# A minibinder on the strands and loops of an acetyltransferase

The binder covered a surface of short strands, loops and neighboring helices on a Micrococcales acetyltransferase of the isoleucine patch superfamily, where exposed backbone lay among hydrophobic side chains. All structures and binding effects described here came from computation, not measurement.

Target: MELDDLLAALNAGETIPAGSSLHKAMHNASQAALRITGDLNSGYHDPAQVRELLSRLIGKPVDETVALFPPFSADFGRNITLEKRVFINSGCRFQDQGGISIGDGCLIGHNAVLATLNHDLAPGRS

Starting binder, 63 residues: QFFNYDDYYTQYKLYIEFDPKRKALIVVIQDPSGKLYEVLVKDGKVIKGSDEAREVYEKVMKN

This is the structural model for those sequences.
Amino acid sequence: MELDDLLAALNAGETIPAGSSLHKAMHNASQAALRITGDLNSGYHDPAQVRELLSRLIGKPVDETVALFPPFSADFGRNITLEKRVFINSGCRFQDQGGISIGDGCLIGHNAVLATLNHDLAPGRS
Amino acid sequence: QFFNYDDYYTQYKLYIEFDPKRKALIVVIQDPSGKLYEVLVKDGKVIKGSDEAREVYEKVMKN
């Protein structure tokens, strides 16, 4: 039921069955992400405050060179990795269940939607 | 009572790096089988990549 077990399952590409403890953990993680992004997206936060909220969202340190302009949403949050000198412009939405890693010096423009968990009616189609 | 998933989800891993020589993003997407798809993106547009890689990119990067 722990987040670590969920991350291992997601990163291994395993199915998360309905009614399972992993599905419950995923729901709980999504709800936690909503609380954090709700705070991030309300009122004004200075750059250091934005990085603190982002660090809570992704569950790991955020380098002091990282910047993000709210609003921002993440469906899960805990499978996002940000390196140094990353900038995420306003309006971005990350569906990060499958994993999102953003390397040094990347600038992510306005309104980018990164969807690592995609609905596919016919698995294996490309 | 349990409910079944009626939908299928494909889980991708997404790696984004900056290429300073081209001033562009290298976007690498890995599917569940481990296959890698690579595109080069500049100003929000794919400027290099196979047709297959572009298709996967459009599923993942809905911008």

The binder's first strand paired, through Leu14 and Ile16, with the backbone of target Gly99, Ser101 and Gly103. Its N-terminal loop followed target Thr116 to Asp120, and its C-terminal end bonded to target Val113 and Ala115. Each mutant carried several binder substitutions and was compared with the parent sequence, the best design up to that point.

## Mutant 1

Together, p.Tyr9His, p.Ile16Thr, p.Glu17Gln and p.Glu52Lys greatly weakened predicted binding. No reliable complex emerged. Binder Tyr9 had rested on target Leu117 and His119, and binder Ile16 on target Ile108. Smaller, more polar replacements may have covered those surfaces poorly.

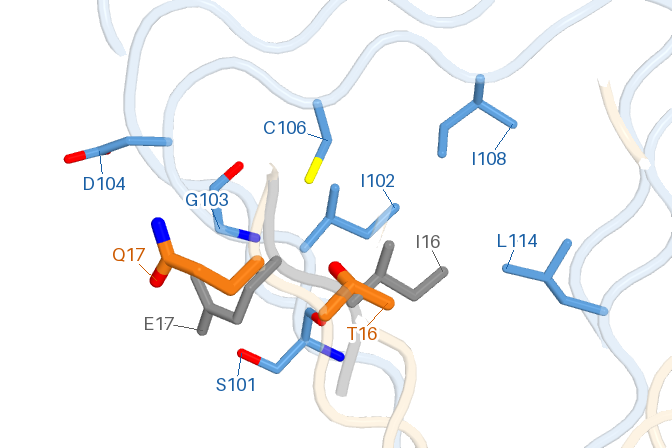
Substitutions p.Ile16Thr and p.Glu17Gln on the parent pose near target Ser101, Cys106 and Ile108, with old side chains gray, new ones orange and target residues blue. Only one of the repeated predictions is pictured each time, with dashes for its possible hydrogen bonds; the description keeps to bonds found in a majority of the models.

## Mutant 2

The combination p.Tyr8Gly, p.Tyr15Thr and p.Met61Val was favorable for predicted binding and became the parent sequence. Binder Gly8 kept the backbone bond to target Asp120 but gave up packing on Pro123. Binder Thr15 only grazed target Ser101, while binder Val61 still met target Leu114. Binder Ile16 and Lys62 also lost packing on target Ile108 and Val113, respectively, so the contacts did not explain the gain.

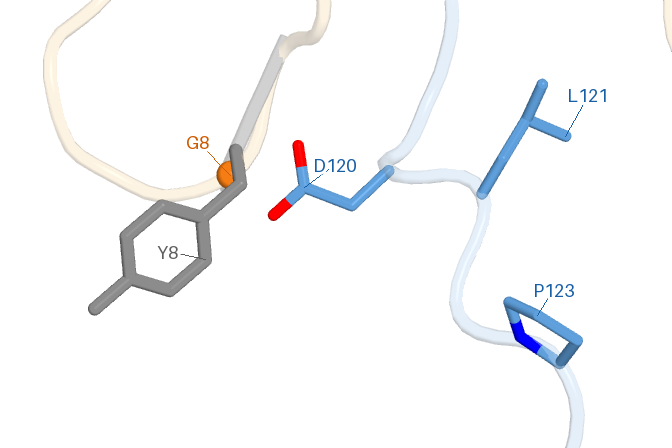
Substitution p.Tyr8Gly beside target Asp120, Leu121 and Pro123.

## Mutant 3

For binding the target, p.Gly8Phe, p.Leu14Arg and p.Glu17Ile presumably made the binder far inferior to the parent sequence. Its placement became uncertain. Binder Leu14 had lain against target Ile100 and Leu114, a nonpolar site likely to suit a charged arginine poorly.

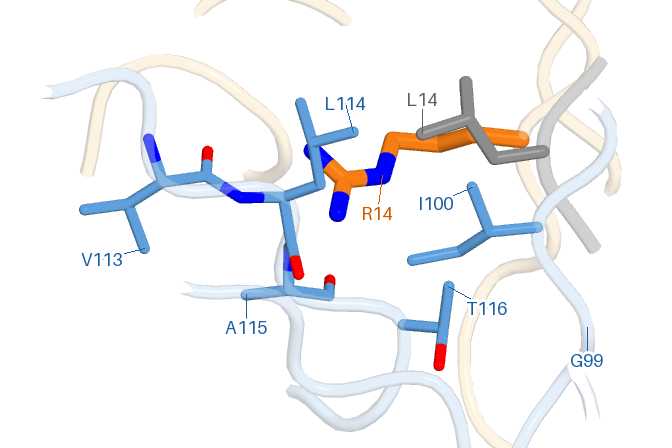
Substitution p.Leu14Arg on the parent pose near target Ile100 and Leu114.

## Mutant 4

The computed affinity with p.Tyr5Pro, p.Gly8Tyr and p.Phe18Tyr roughly equaled that of the parent sequence, which was retained. Binder position 5 lost target His23, while binder Tyr18 stayed on target Gly105 and Cys106. Binder Tyr8 kept its bond to target Asp120 and touched Ala122, suggesting that a ring here was not what had hurt mutant 3.

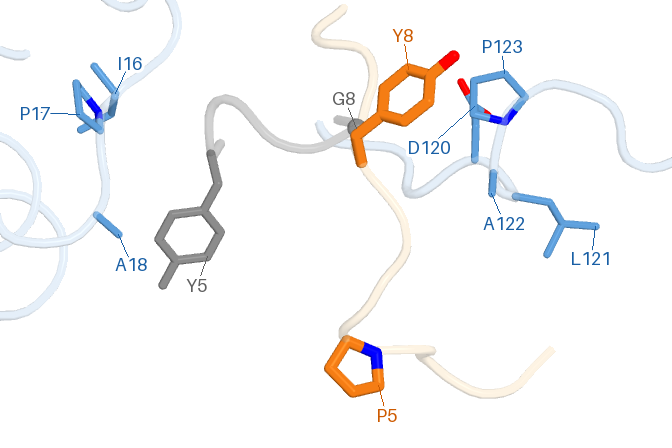
Substitutions p.Gly8Tyr and p.Tyr5Pro with target Ile16, Asp120 and Ala122.

## Mutant 5

Introducing p.Asn4Thr, p.Tyr5Phe, p.Asp6Gly and p.Tyr12Phe had essentially no effect on predicted binding. Binder Phe5 exchanged target His23 for Leu10, Ile16, Met26, Gln97 and Leu117, and binder Thr4 bonded to the backbone of target Ala18. Binder Phe12 preserved the backbone bond to target Thr116. The added contacts brought no net benefit, and the mutant was set aside.

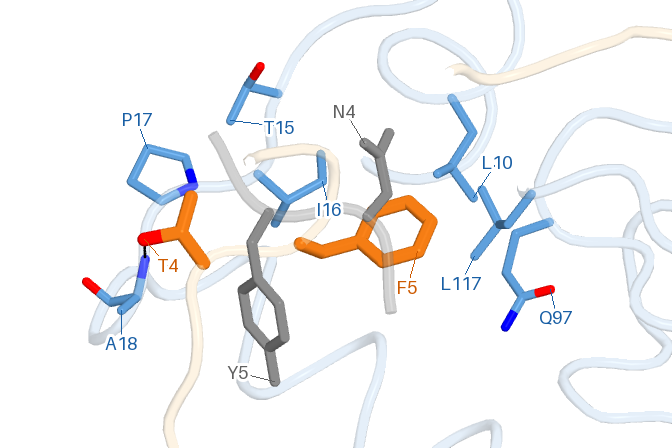
Substitutions p.Tyr5Phe and p.Asn4Thr near target Leu10, Ile16, Ala18 and Leu117.

## Mutant 6

The set p.Tyr5Arg, p.Lys13Glu, p.Leu14Phe and p.Val56Asn was strongly unfavorable for modelled binding. No dependable pose was found. Phenylalanine kept binder position 14 hydrophobic but may have fitted poorly against target Ile100 and Leu114; the neighboring charge reversal was another candidate.

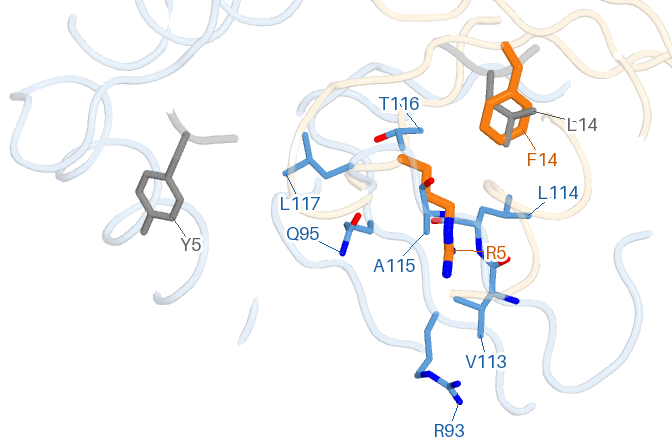
Substitutions p.Leu14Phe and p.Tyr5Arg on the parent pose near target Arg93, Leu114 and Leu117.

## Mutant 7

In binding terms, p.Phe2Tyr, p.Phe3Leu and p.Ile16Leu presumably left the binder on par with the parent sequence, which stayed. Binder Tyr2 remained off the target, and binder Leu3 settled on target Leu117. Binder Leu16 kept the backbone bonds to target Ser101 and Gly103, as befitted an exchange between aliphatic isomers.

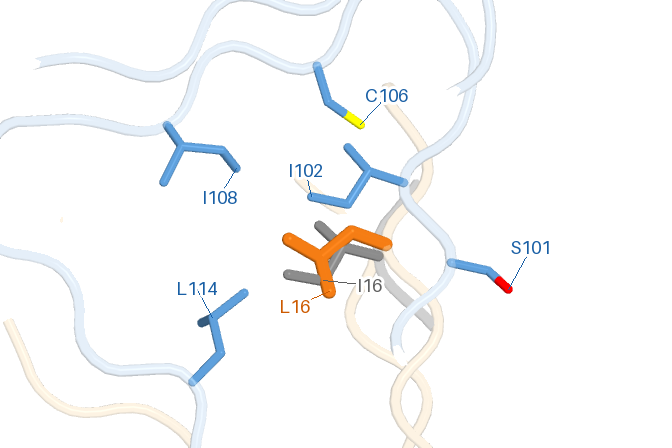
Substitution p.Ile16Leu beside target Ser101, Cys106 and Ile108.

## Mutant 8

The predicted affinity with p.Phe3Ser, p.Asn4His and p.Leu14Gln trailed far behind that of the parent sequence. Binder positions 3 and 4 lost their faint contacts. Binder Gln14 preserved the strand pairing and bonded to the backbone of target Ala115, but no longer packed against target Ile100 and Leu114. A hydrogen bond was apparently poor compensation for hydrophobic contact.

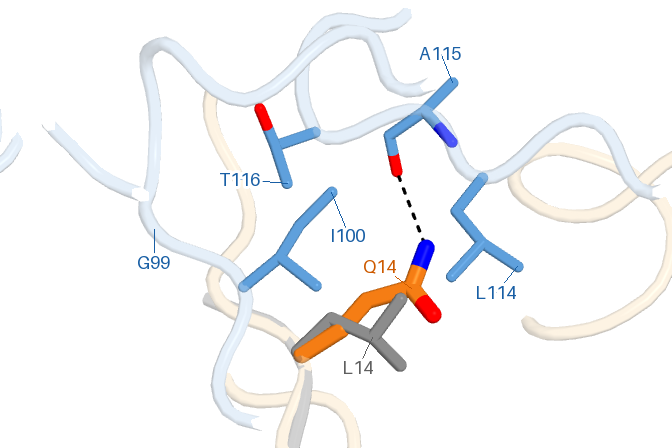
Substitution p.Leu14Gln among target Ile100, Leu114 and Ala115.

## Mutant 9

Combining p.Tyr9Met, p.Lys13Glu, p.Thr15Ala and p.Ile16Met sharply weakened computed binding. The complex could not be modelled with confidence. Binder Tyr9 had packed against target Asn118, and the other changes all fell in the pairing strand. Losing the β-branched residues at binder positions 15 and 16 together may have loosened it, though no cause was isolated.

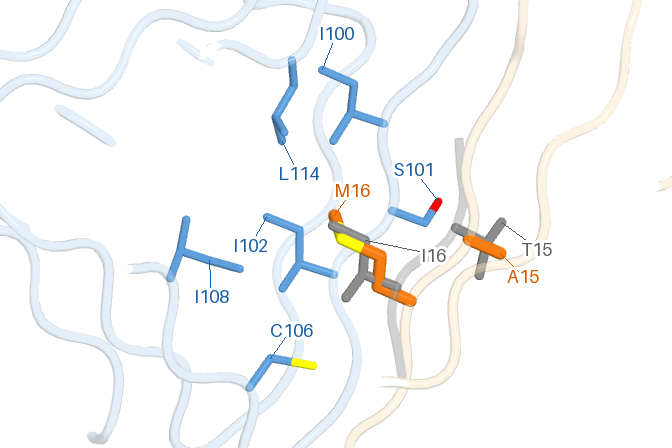
Substitutions p.Ile16Met and p.Thr15Ala on the parent pose near target Ser101 and Ile108.

## Mutant 10

Together, p.Gln1Val, p.Asn4Val and p.Leu14Gln were highly unfavorable for predicted binding. Neither new valine held a steady contact. Binder Gln14 again traded target Ile100 and Leu114 for a bond to Ala115. The same loss with different companions strengthened the inference that this position needed nonpolar packing.

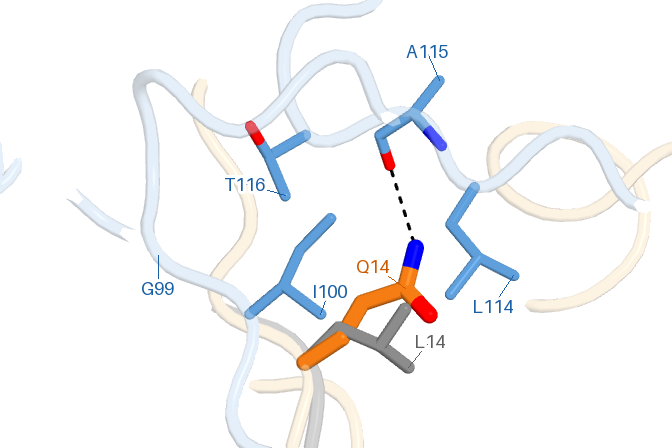
Substitution p.Leu14Gln with target Gly99, Ile100, Leu114 and Ala115.

## Mutant 11

As a ligand for this target, the mutant with p.Gln1Asn, p.Lys13Ile and p.Val60Leu was presumably much inferior to the parent sequence. It had no convincing pose. Binder Val60 had bonded to the backbone of target Ala115, which a longer side chain might have disturbed. Binder Gln1 and Lys13 had only brushed the target.

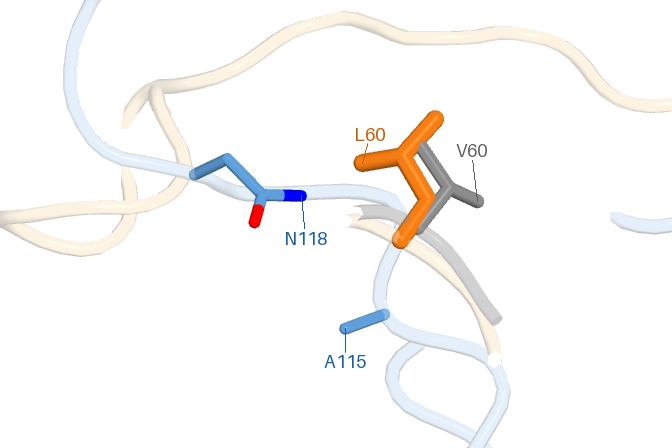
Substitution p.Val60Leu on the parent pose near target Ala115 and Asn118.

## Mutant 12

The affinity expected from p.Asn4Tyr, p.Glu17Pro, p.Phe18Ser and p.Val60Lys fell far short of that of the parent sequence. The binder could not be reliably placed. Proline lacks an amide hydrogen and could have distorted the pairing strand, while serine removed the ring that had covered target Gly105 and Cys106. Binder position 60 was also lengthened again.

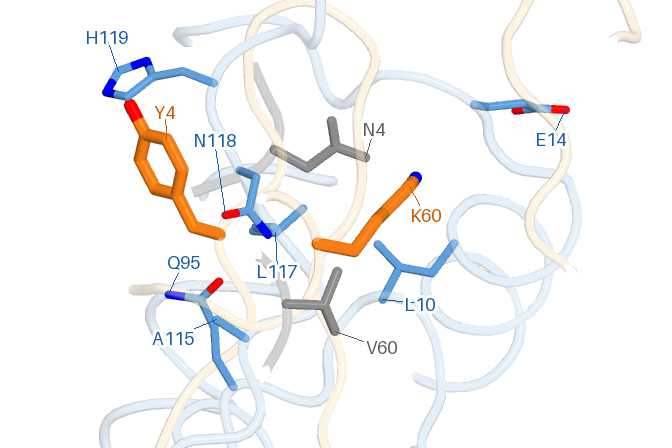
Substitutions p.Asn4Tyr and p.Val60Lys on the parent pose near target Ala115, Leu117 and Asn118.

## Mutant 13

Introducing p.Asn4Arg, p.Tyr5Phe, p.Asp6Gln and p.Lys13Glu severely weakened predicted binding. No trustworthy complex resulted. Binder Phe5 had been tolerated in mutant 5, whereas binder Glu13 had also appeared in mutants 6 and 9. That cast suspicion on the charge reversal, although the lysine's faint contact with target Gly98 and Gly99 offered no explanation.

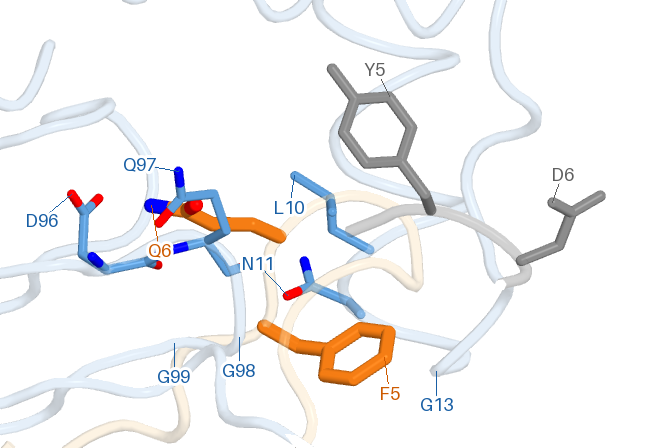
Substitutions p.Tyr5Phe and p.Asp6Gln on the parent pose near target Leu10, Gln97 and Gly98.

## Mutant 14

The set p.Tyr5Val, p.Leu14Gly, p.Leu25Ala and p.Val56Ile was very unfavorable for computed binding. The pose was again uncertain. Glycine left no side chain for target Ile100 and Leu114, and alanine shortened the one that had reached target Cys106, probably stripping hydrophobic cover from both sites.

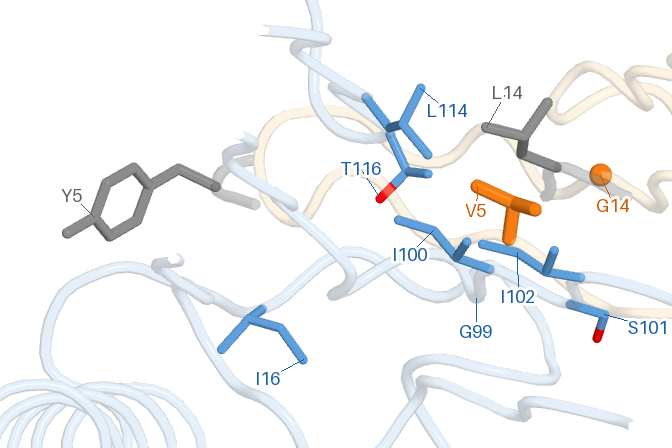
Substitutions p.Leu14Gly and p.Tyr5Val on the parent pose near target Ile16, Ile100 and Leu114.

## Mutant 15

For binding the target, p.Asn4Val, p.Thr10Val, p.Gln11Leu and p.Leu25Gln presumably made the binder superior to the parent sequence, which it replaced. Binder Val10 kept the backbone bond to target Asn118 and exchanged a hydrogen bond to Asp120 for packing on Leu121. Binder Leu11 gave up a bond to the backbone of target Leu10 but packed against that residue, Gly98 and Leu117, now adding Gly13 and Gln97.

Binder Gln25 stayed on target Cys106 and gained a bond to the backbone of Leu107. Binder Ile16 also reached target Cys106, while binder Val4 made no lasting contact. Better nonpolar packing and the new hydrogen bond were both plausible contributors, but could not be separated.

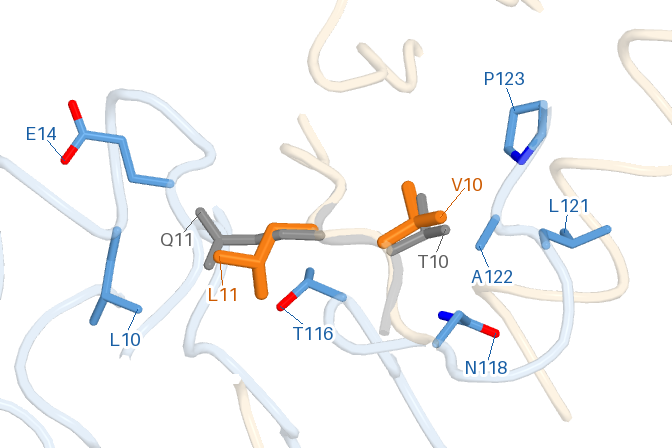
Substitutions p.Gln11Leu and p.Thr10Val with target Leu10, Asn118 and Leu121.

## Mutant 16

The modelled affinity with p.Val4Met, p.Asp6Glu and p.Ile16Leu about matched that of the new parent sequence, which was kept. Binder Met4 reached target His119, and binder Glu6 bonded to the backbone of target Ala18. Binder Leu16 maintained the strand pairing but lost target Cys106, so gains and losses may have balanced.

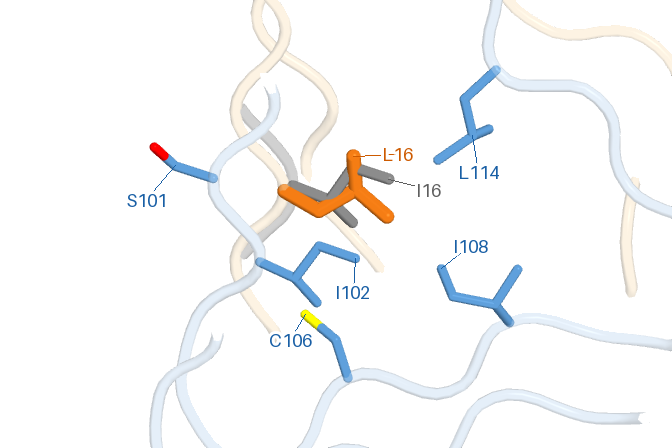
Substitution p.Ile16Leu near target Ser101, Cys106 and Leu114.

## Mutant 17

Together, p.Tyr9Thr, p.Ile16Glu and p.Lys62Arg greatly weakened predicted binding. No credible pose remained. Binder Tyr9 had spanned target Thr15, Leu117 and His119 and bonded to the backbone of target Ile16, a reach threonine probably lacked. Glutamate put a charge where the binder's isoleucine had met target Cys106.

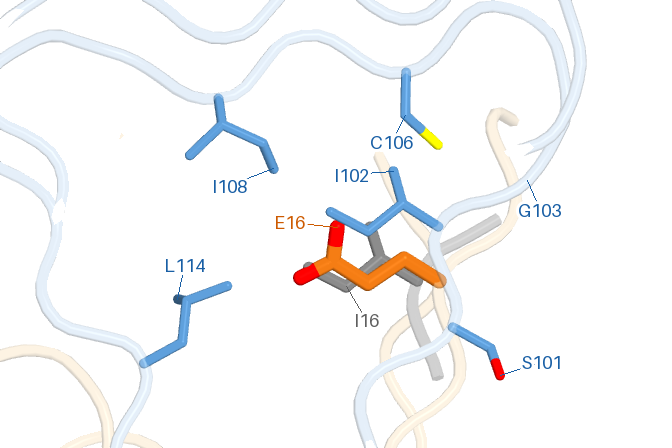
Substitution p.Ile16Glu on the parent pose near target Cys106, Ile108 and Leu114.

## The best design and the target's preferences

Mutant 15 was best overall, with a confidently modelled interface and far better predicted binding than the start. It carried p.Asn4Val, p.Tyr8Gly, p.Thr10Val, p.Gln11Leu, p.Tyr15Thr, p.Leu25Gln and p.Met61Val.

Final binder: QFFVYDDGYVLYKLTIEFDPKRKAQIVVIQDPSGKLYEVLVKDGKVIKGSDEAREVYEKVVKN

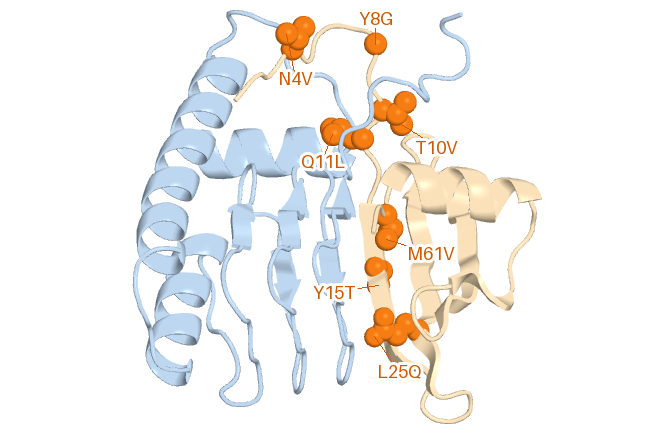
The final complex, with the target pale blue, the binder pale orange and side chains differing from the start as orange spheres.

The predictions favored backbone pairing supported by medium-sized aliphatic side chains. Binder positions 14 and 16 paired with target Gly99, Ser101 and Gly103, positions 10 and 12 with target Asn118 and Thr116, and positions 60 and 62 with target Ala115 and Val113. Leucine was preferred at binder position 14, against target Ile100 and Leu114, and isoleucine or leucine at 16. The best combination also included binder Val10 on target Leu121, binder Leu11 between target Leu10 and Leu117, and binder Gln25 bonding to target Leu107.

Extra contacts from binder positions 3 to 6 brought no evident gain. The predictions argued most against polar, charged, aromatic or absent side chains at binder position 14, and against polar or charged ones at 16. Every mutant that replaced binder Tyr9, Lys13, Glu17 or Val60 also fared far worse, so keeping them was favored, although none was tested alone.